Shaping a minibinder for the bacterial enamine deaminase RidA

The starting design is a 90-residue helical minibinder whose second, third and fourth helices rest against a long loop of RidA and the helix that follows it. All structures and effects on binding described here are computed predictions, not measurements.

Target sequence: MTIAHREPPSEDGRRPVRTPDAPPPAGTYSQAIIAGGFVFVSGQTPRLPDGTRLTESPFDVQARQALRNLEAVAQSAGSSLRHATMVTVYLRDAGNRTVFDEIYREFVGSPFPARAIVQSDLFGMEVEITAVLLAATPPTK

Starting binder sequence: MRELDRFFAGLPSTPETREFYAAARKFLYAYVQINLGRGRPARNSRRYYEEFRRALRRLRRKDPRAYRRLFRRSFALAEALIARRKRRRR

Folding the sequences together gives this model.
Amino acid sequence: MTIAHREPPSEDGRRPVRTPDAPPPAGTYSQAIIAGGFVFVSGQTPRLPDGTRLTESPFDVQARQALRNLEAVAQSAGSSLRHATMVTVYLRDAGNRTVFDEIYREFVGSPFPARAIVQSDLFGMEVEITAVLLAATPPTK
Amino acid sequence: MRELDRFFAGLPSTPETREFYAAARKFLYAYVQINLGRGRPARNSRRYYEEFRRALRRLRRKDPRAYRRLFRRSFALAEALIARRKRRRR
């Protein structure tokens, strides 16, 4: 069982998420923030939890790793991609849209999340994914 | 890993395919263990992945037919093992 590492909420009610089951932050961001009944998950890329970047691996491998990272962060927050409300997907190669959708379907639940897919240079990575999820426990006002 | 070993047994043995297989065994084992939450084998995954990428690039240049057969199949076997092991764990 993976135990989420939770810090005390800030005075404005935001709670950061930190789990060793997903890549550690590589800059000034949290893996996710829980606030207002939602979980806001930072963009996940095809890194292993130890930080290894899977550049040059097949697109489907990269997509699965990014989605597994996103799910790991979601689960540490008490949620999952099955409860996603908004997903934003960045693809380096728009030609991978169909393959991405086939893989992505394995992770999300019904009703399907709102979604945007945007082409972007990702510095040697093929995909980056961010999400907003319903939180497991509603916050107090 | 036995599935990966069986796959290689059916391929011509060249310096390039042997080098690739040696690098692939190290990285793909670590890759599977990391994704199954089995920690300790992950320690050197960055170095193993760098070696694996270099071997892949040499294989692509020197033996494009073997490259096309090995690149996706090695990962596909690893992904299938992850999926199979997750179904058996409850």

The target's loop runs from L48 to P58, and its helix presents V61, R64, Q65 and R68. Every change below is made in the binder.

Do S45->T, F71->A and E79->Q improve on the starting design? S45 hydrogen-bonds to target D50 and T52, F71 rests on target S57 and P58, and E79 forms a salt bridge with target R68. No, predicted affinity is poorer. T45 only grazes the loop, A71 loses contact, and Q79 replaces the salt bridge with a hydrogen bond. The lost charge pairing may matter, though no change is isolated.

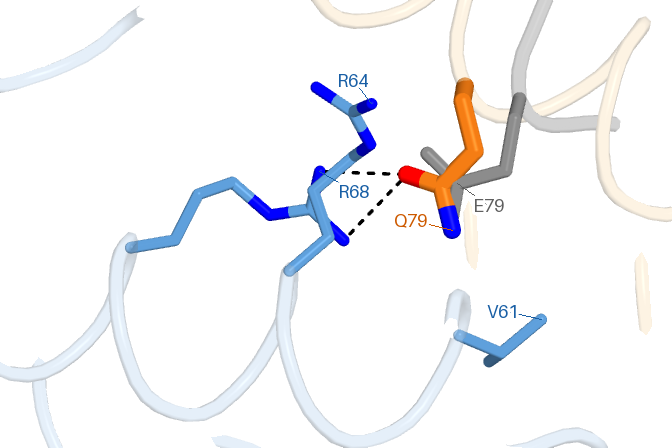
E79->Q beside target V61, R64 and R68, with the old side chain gray, the new one orange and target residues blue. In every panel, a dashed line is a polar contact in that particular model; a bond that most other predictions lack is treated as absent in the text.

Is the Y67->A, F75->W variant worth making for tighter binding? Y67 has no lasting target contact, while F75, on the fourth helix, lies against target S57, P58 and V61. Likely so: it is predicted to bind better and becomes the running best. W75 meets the same residues, and its larger ring plausibly covers the nonpolar proline and valine more fully, although A67 could contribute. The gain comes despite binder R72 losing its salt bridge to target D60.

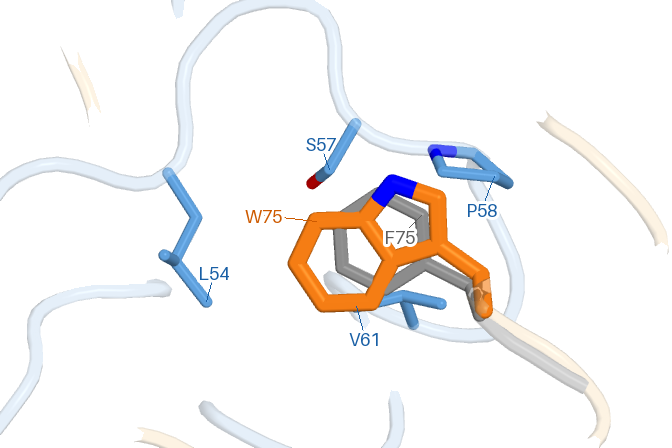
F75->W beside target L54, S57, P58 and V61.

Are Y31->D, R53->E and E79->Q an improvement on the running best? Y31 touches target L48 and hydrogen-bonds to target R68, binder R53 bonds to target T55 and E56, and E79 pairs with target R68. No, they are a large predicted step backward. The binder cannot be placed reliably, but an acid facing target E56 and a lost aromatic ring are plausible costs.

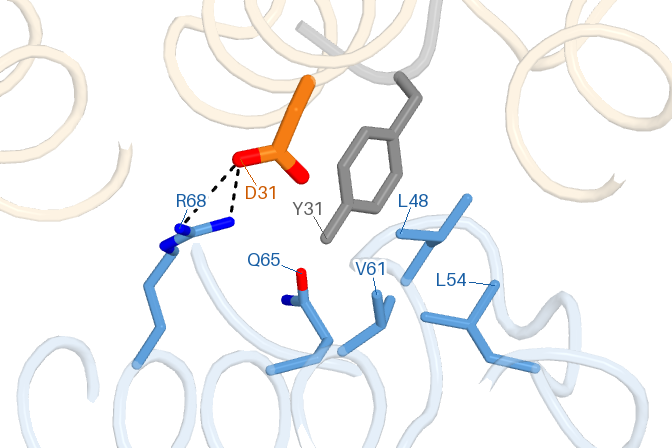
Y31->D beside target L48, Q65 and R68.

Would S45->T, R53->A and W75->F raise or lower binding? S45 bonds to target D50 and T52, binder R53 to target T55 and E56, and W75 covers the patch around target P58. They are expected to lower it sharply. T45 and A53 still touch the loop but lose their polar bonds, while F75 shifts toward target V61 and R64. The hold on the loop probably loosens at several points.

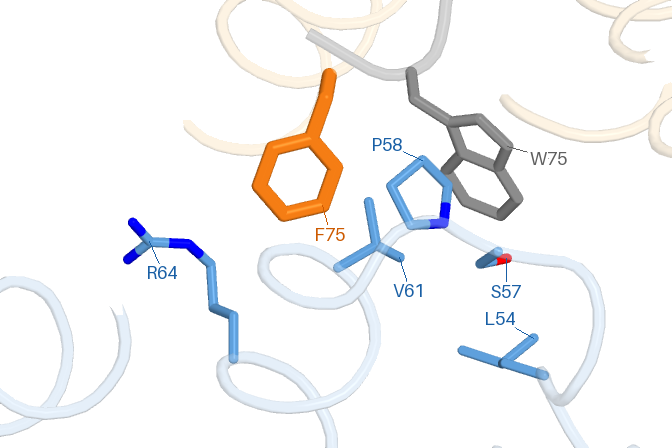
W75->F beside target P58, V61 and R64.

How does binding shift, if at all, with A42->L and R53->K? A42, in a binder loop, brushes target D50, and binder R53 engages target T55 and E56. Predicted binding stays about level, and neither change is kept. L42 remains peripheral. K53 loses the salt bridge but keeps the hydrogen bond to target T55 and a positive charge near target E56, which may be enough.

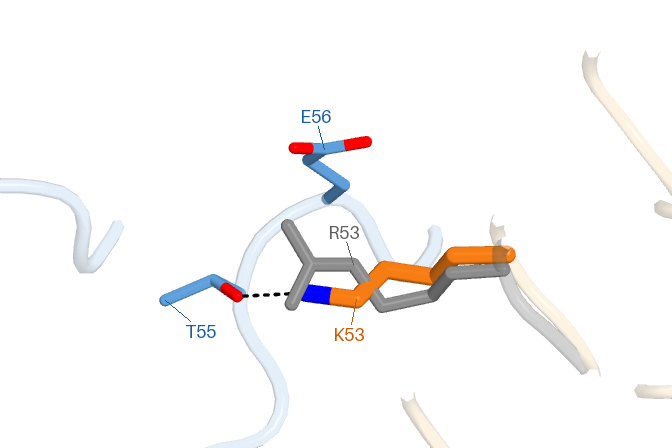
R53->K beside target T55 and E56.

How would F71->Y and E79->A change the interaction? F71 lies on target S57 and P58, while E79 meets target R64 and R68. They would weaken it greatly, the prediction says. Y71 keeps its contacts and adds a hydrogen bond to the backbone of target E56, but A79 no longer reaches the target. Removing the acid beside those arginines seems the likelier cause.

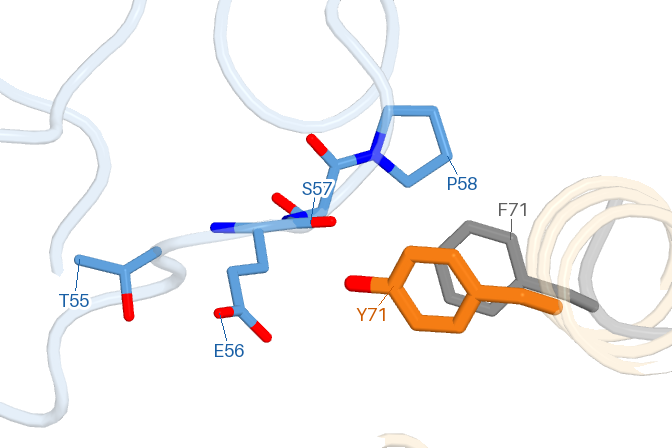
F71->Y beside target E56, S57 and P58.

Do S45->D and Y49->I, both on the third helix, give better affinity? S45 bonds to target D50 and T52, while Y49 lies along target T52 and L54 and bonds to the backbone of target T55. No, modelled affinity is far poorer. D45 sits near the like-charged target D50, and I49 retains only target T52. Repulsion and shorter reach may both contribute.

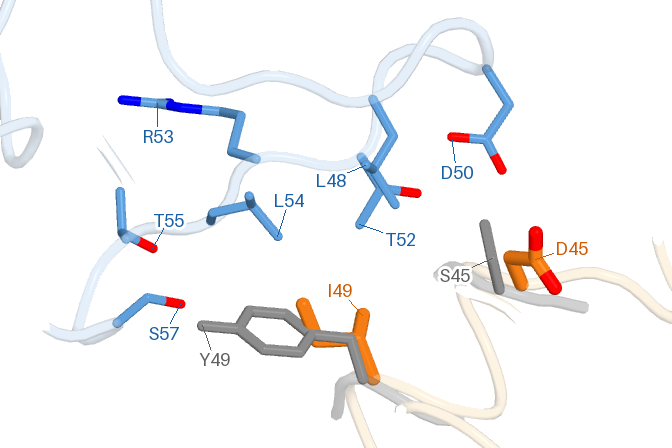
Y49->I and S45->D beside target D50, T52, L54 and T55.

Is the R53->H, W75->S variant worth synthesizing? Binder R53 holds target T55 and E56, and W75 covers target S57, P58 and V61. No, it is predicted to bind much worse. H53 touches target E56 without the former polar bonds, and S75 loses contact. Serine is probably too small and polar for that patch, and histidine is usually uncharged.

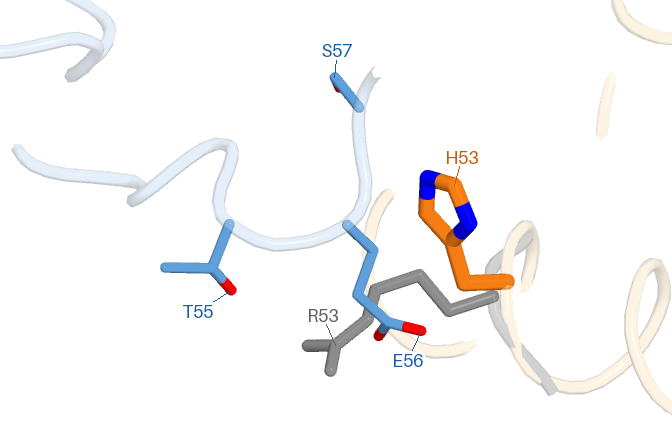
R53->H beside target T55, E56 and S57.

Do Y31->F, R53->A and E79->N improve on the running best? Y31 and E79 both bond to target R68, and binder R53 pairs with target E56. No, the computed setback is large. No dependable arrangement emerges, perhaps because polar partners for the target's loop and helix disappear together.

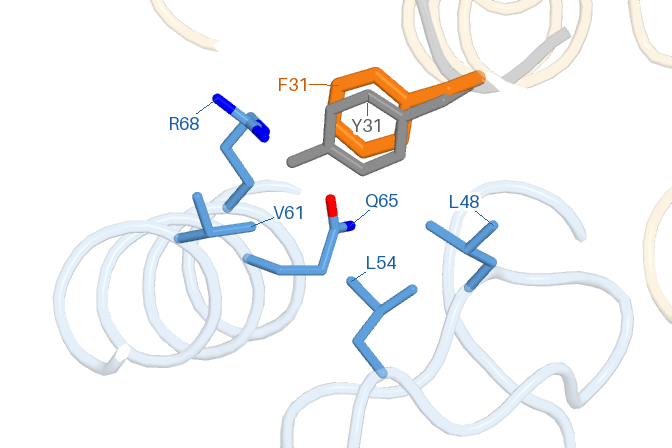
Y31->F beside target L48, Q65 and R68.

With Y31 left intact, would R53->A and E79->N raise or lower binding? The old residues form salt bridges with target E56 and R68, respectively. Predicted binding again falls steeply, and the binder's placement is uncertain. This pair is thus damaging even with the tyrosine hydroxyl present, probably through lost charge pairing.

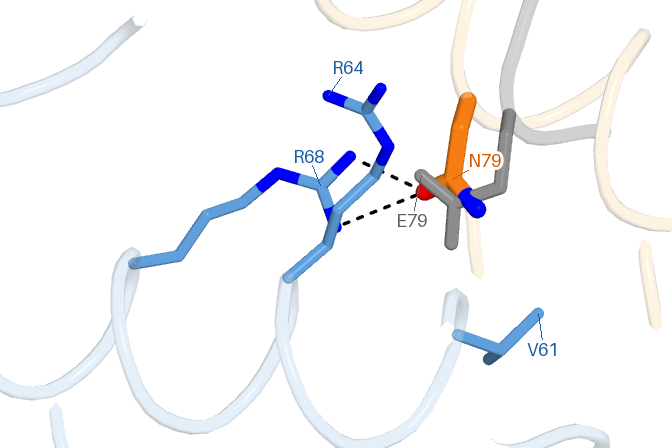
E79->N beside target V61, R64 and R68.

How does binding shift with N35->L, R40->D and R57->M? N35 hydrogen-bonds to target Q65 and R68, while R40 and R57 pair with target D21 and E56, respectively. It shifts far downward in the prediction, with no trustworthy structure to inspect. Leucine and methionine cannot replace those polar bonds, and D40 might repel target D21.

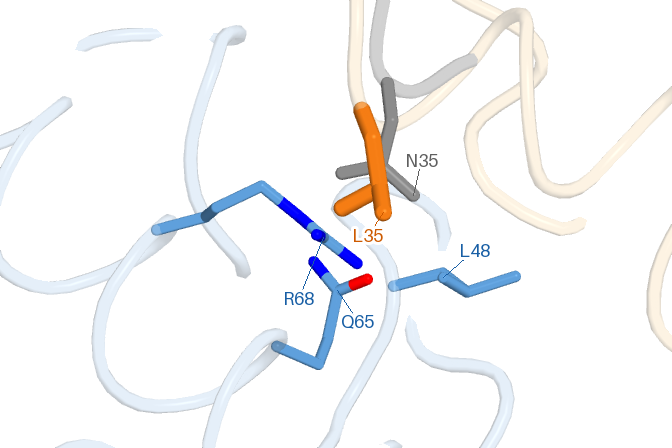
N35->L, laid onto the earlier design's pose, beside target L48, Q65 and R68.

What would R57->N, F71->Y and W75->R do to the interaction? R57 pairs with target E56, and both rings rest on target S57 and P58. They are expected to weaken it severely. The new contacts are uncertain, though a charge on the nonpolar patch and a missing salt bridge are reasonable suspects.

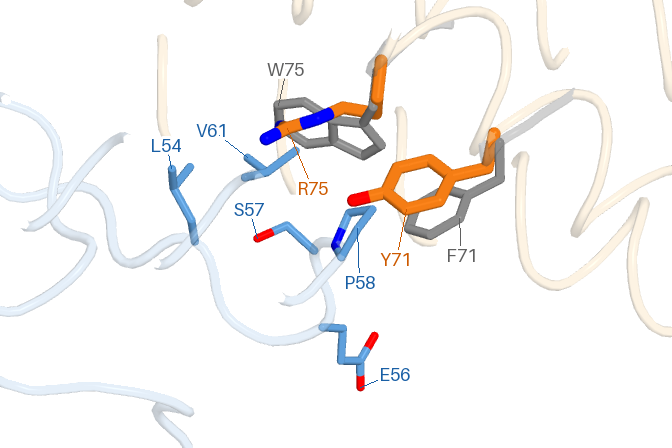
W75->R and F71->Y, laid onto the earlier design's pose, beside target S57, P58 and V61.

Do R53->K, L56->A and R68->E give better affinity? Binder R53 bonds to target T55 and E56, while binder L56 and R68 make no lasting target contact. Yes, predicted affinity is better, and this becomes the running best. K53 keeps the bond to target T55, and binder A56 and E68 stay off the interface. Since lysine appeared earlier without a gain, the other changes may help indirectly, but the contacts do not explain how.

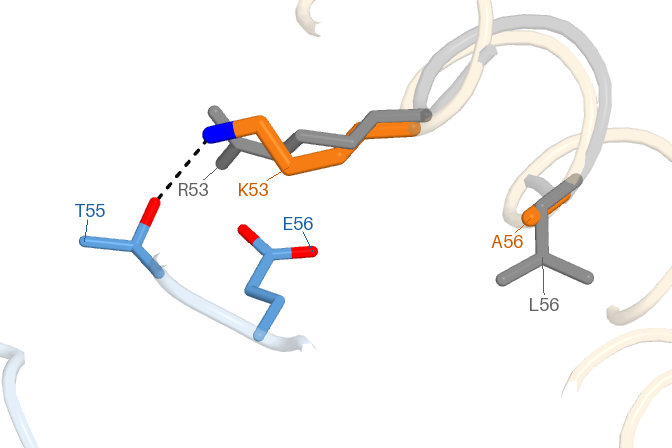
R53->K and L56->A beside target T55 and E56.

Is the Y31->H, Y49->A, R72->E variant worth making? Y31 spans target L48 and R68, Y49 lines the target loop and bonds to its backbone, and R72 skims target P58 and D60. No, it is predicted to bind far worse. H31 loses the bond to target R68, A49 scarcely reaches target T52, and E72 makes no contact. Losing the tyrosines probably accounts for much of this.

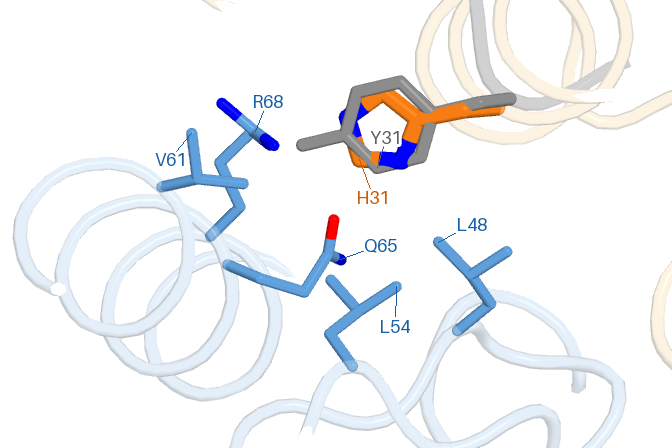
Y31->H beside target L48, Q65 and R68.

Are F8->L and S45->A an improvement? F8, on the first helix, is off the interface, and S45 hydrogen-bonds to target D50. No, the prediction is roughly equal, and the running best stays. L8 makes no contact and A45 only brushes the loop, suggesting that the serine's bond is dispensable.

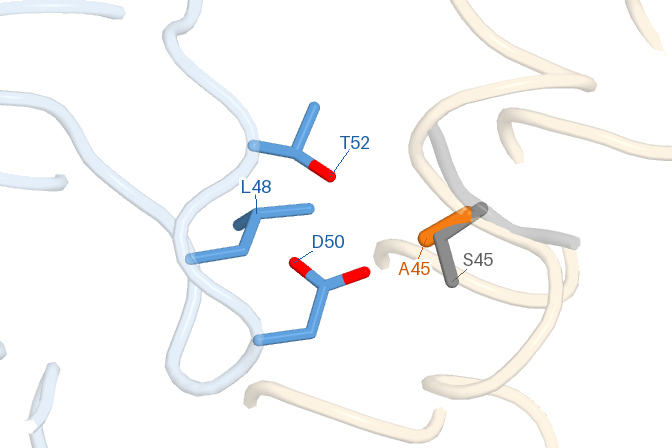
S45->A beside target L48, D50 and T52.

Would T14->S, Y29->R and F71->N raise or lower binding? Only F71 steadily touches the target, at S57 and P58. Neither: modelled binding is about unchanged, and the changes are not kept. N71 just grazes target P58, so the ring appears expendable, perhaps because W75 covers the same patch.

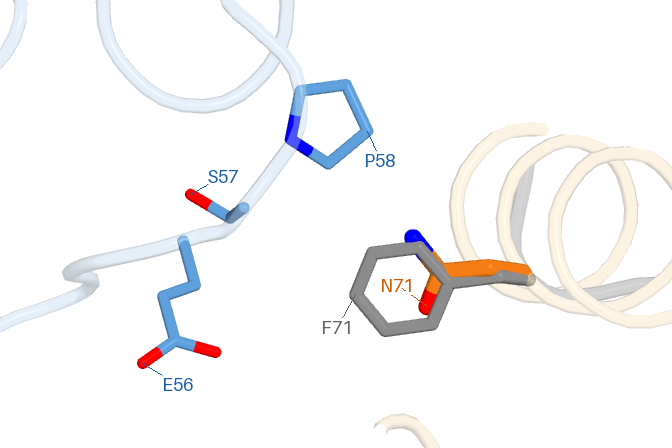
F71->N beside target E56, S57 and P58.

How does binding shift with Y31->W, N35->W and P41->N? Y31 bonds to target R68, N35 to target Q65 and R68, and P41 leans on target D50. Computed binding drops a long way. W31 touches target L48 and W35 target R68, but the hydrogen bonds vanish, as does the contact at position 41. Bulk seems a poor substitute for well-placed polar groups here.

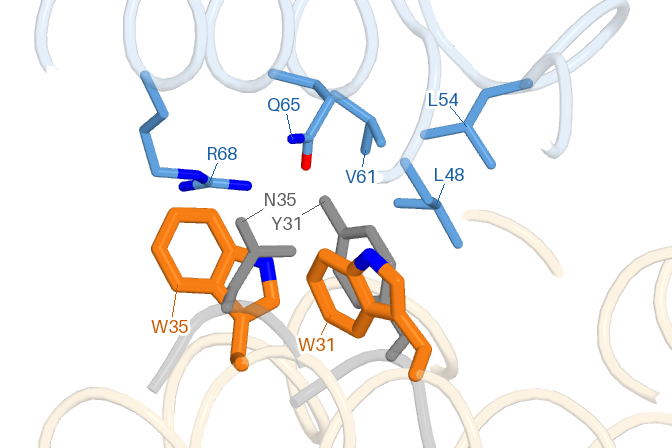
Y31->W and N35->W beside target L48, Q65 and R68.

How would Y31->F, Y49->S and R72->T change the interaction? Y31 meets target L48 and R68, Y49 lines the target loop, and R72 skims target P58 and D60. They are predicted to weaken it. F31 loses its hydrogen bond but contacts target L48, L54 and V61, S49 hardly reaches the loop, and T72 makes no contact. The added nonpolar contact may partly offset the losses.

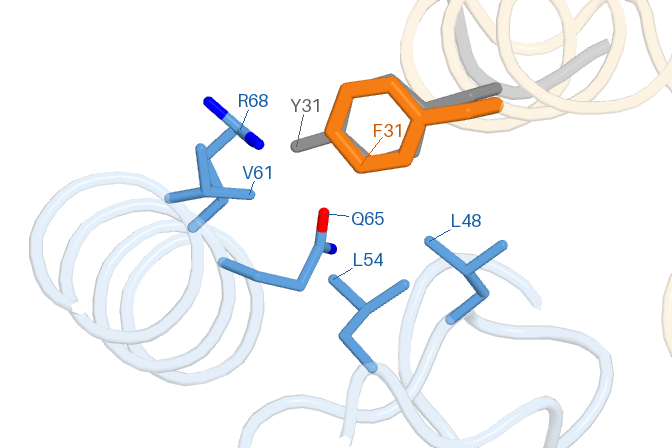
Y31->F beside target L48, L54, V61 and R68.

The best design overall carries F75->W, Y67->A, R53->K, L56->A and R68->E. It is predicted to bind far better than the start, with a confidently modelled interface.

Final binder sequence: MRELDRFFAGLPSTPETREFYAAARKFLYAYVQINLGRGRPARNSRRYYEEFKRAARRLRRKDPRAAERLFRRSWALAEALIARRKRRRR

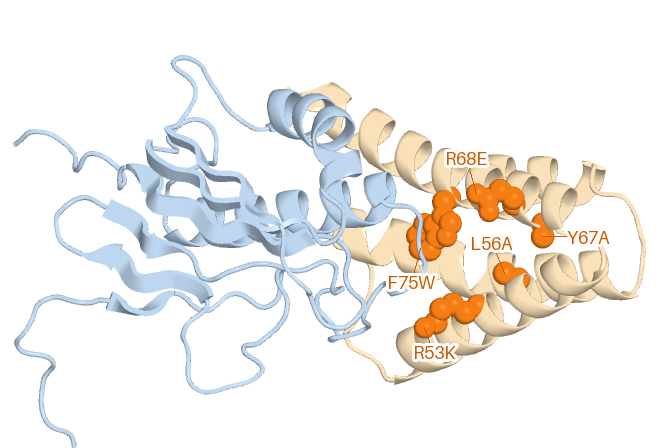
The final complex, with the target pale blue, the binder pale orange and side chains that differ from the start as orange spheres.

The predictions favor a large aromatic, tryptophan, at binder position 75 over target S57, P58 and V61, and a tyrosine at 49 that lies along the target loop and bonds to its backbone. They favor positive side chains at 53 and 57 near target E56, glutamate at 79 facing target R64 and R68, and hydrogen-bonding Y31 and N35 around target R68. Because changes came in groups, these preferences are inferences.

Binder positions 45 and 71 look more forgiving, accepting alanine and asparagine respectively. The predictions disfavor acids beside target D50 or E56, small or charged residues at 75, shorter side chains at 49, and removing the polar partners of target R68.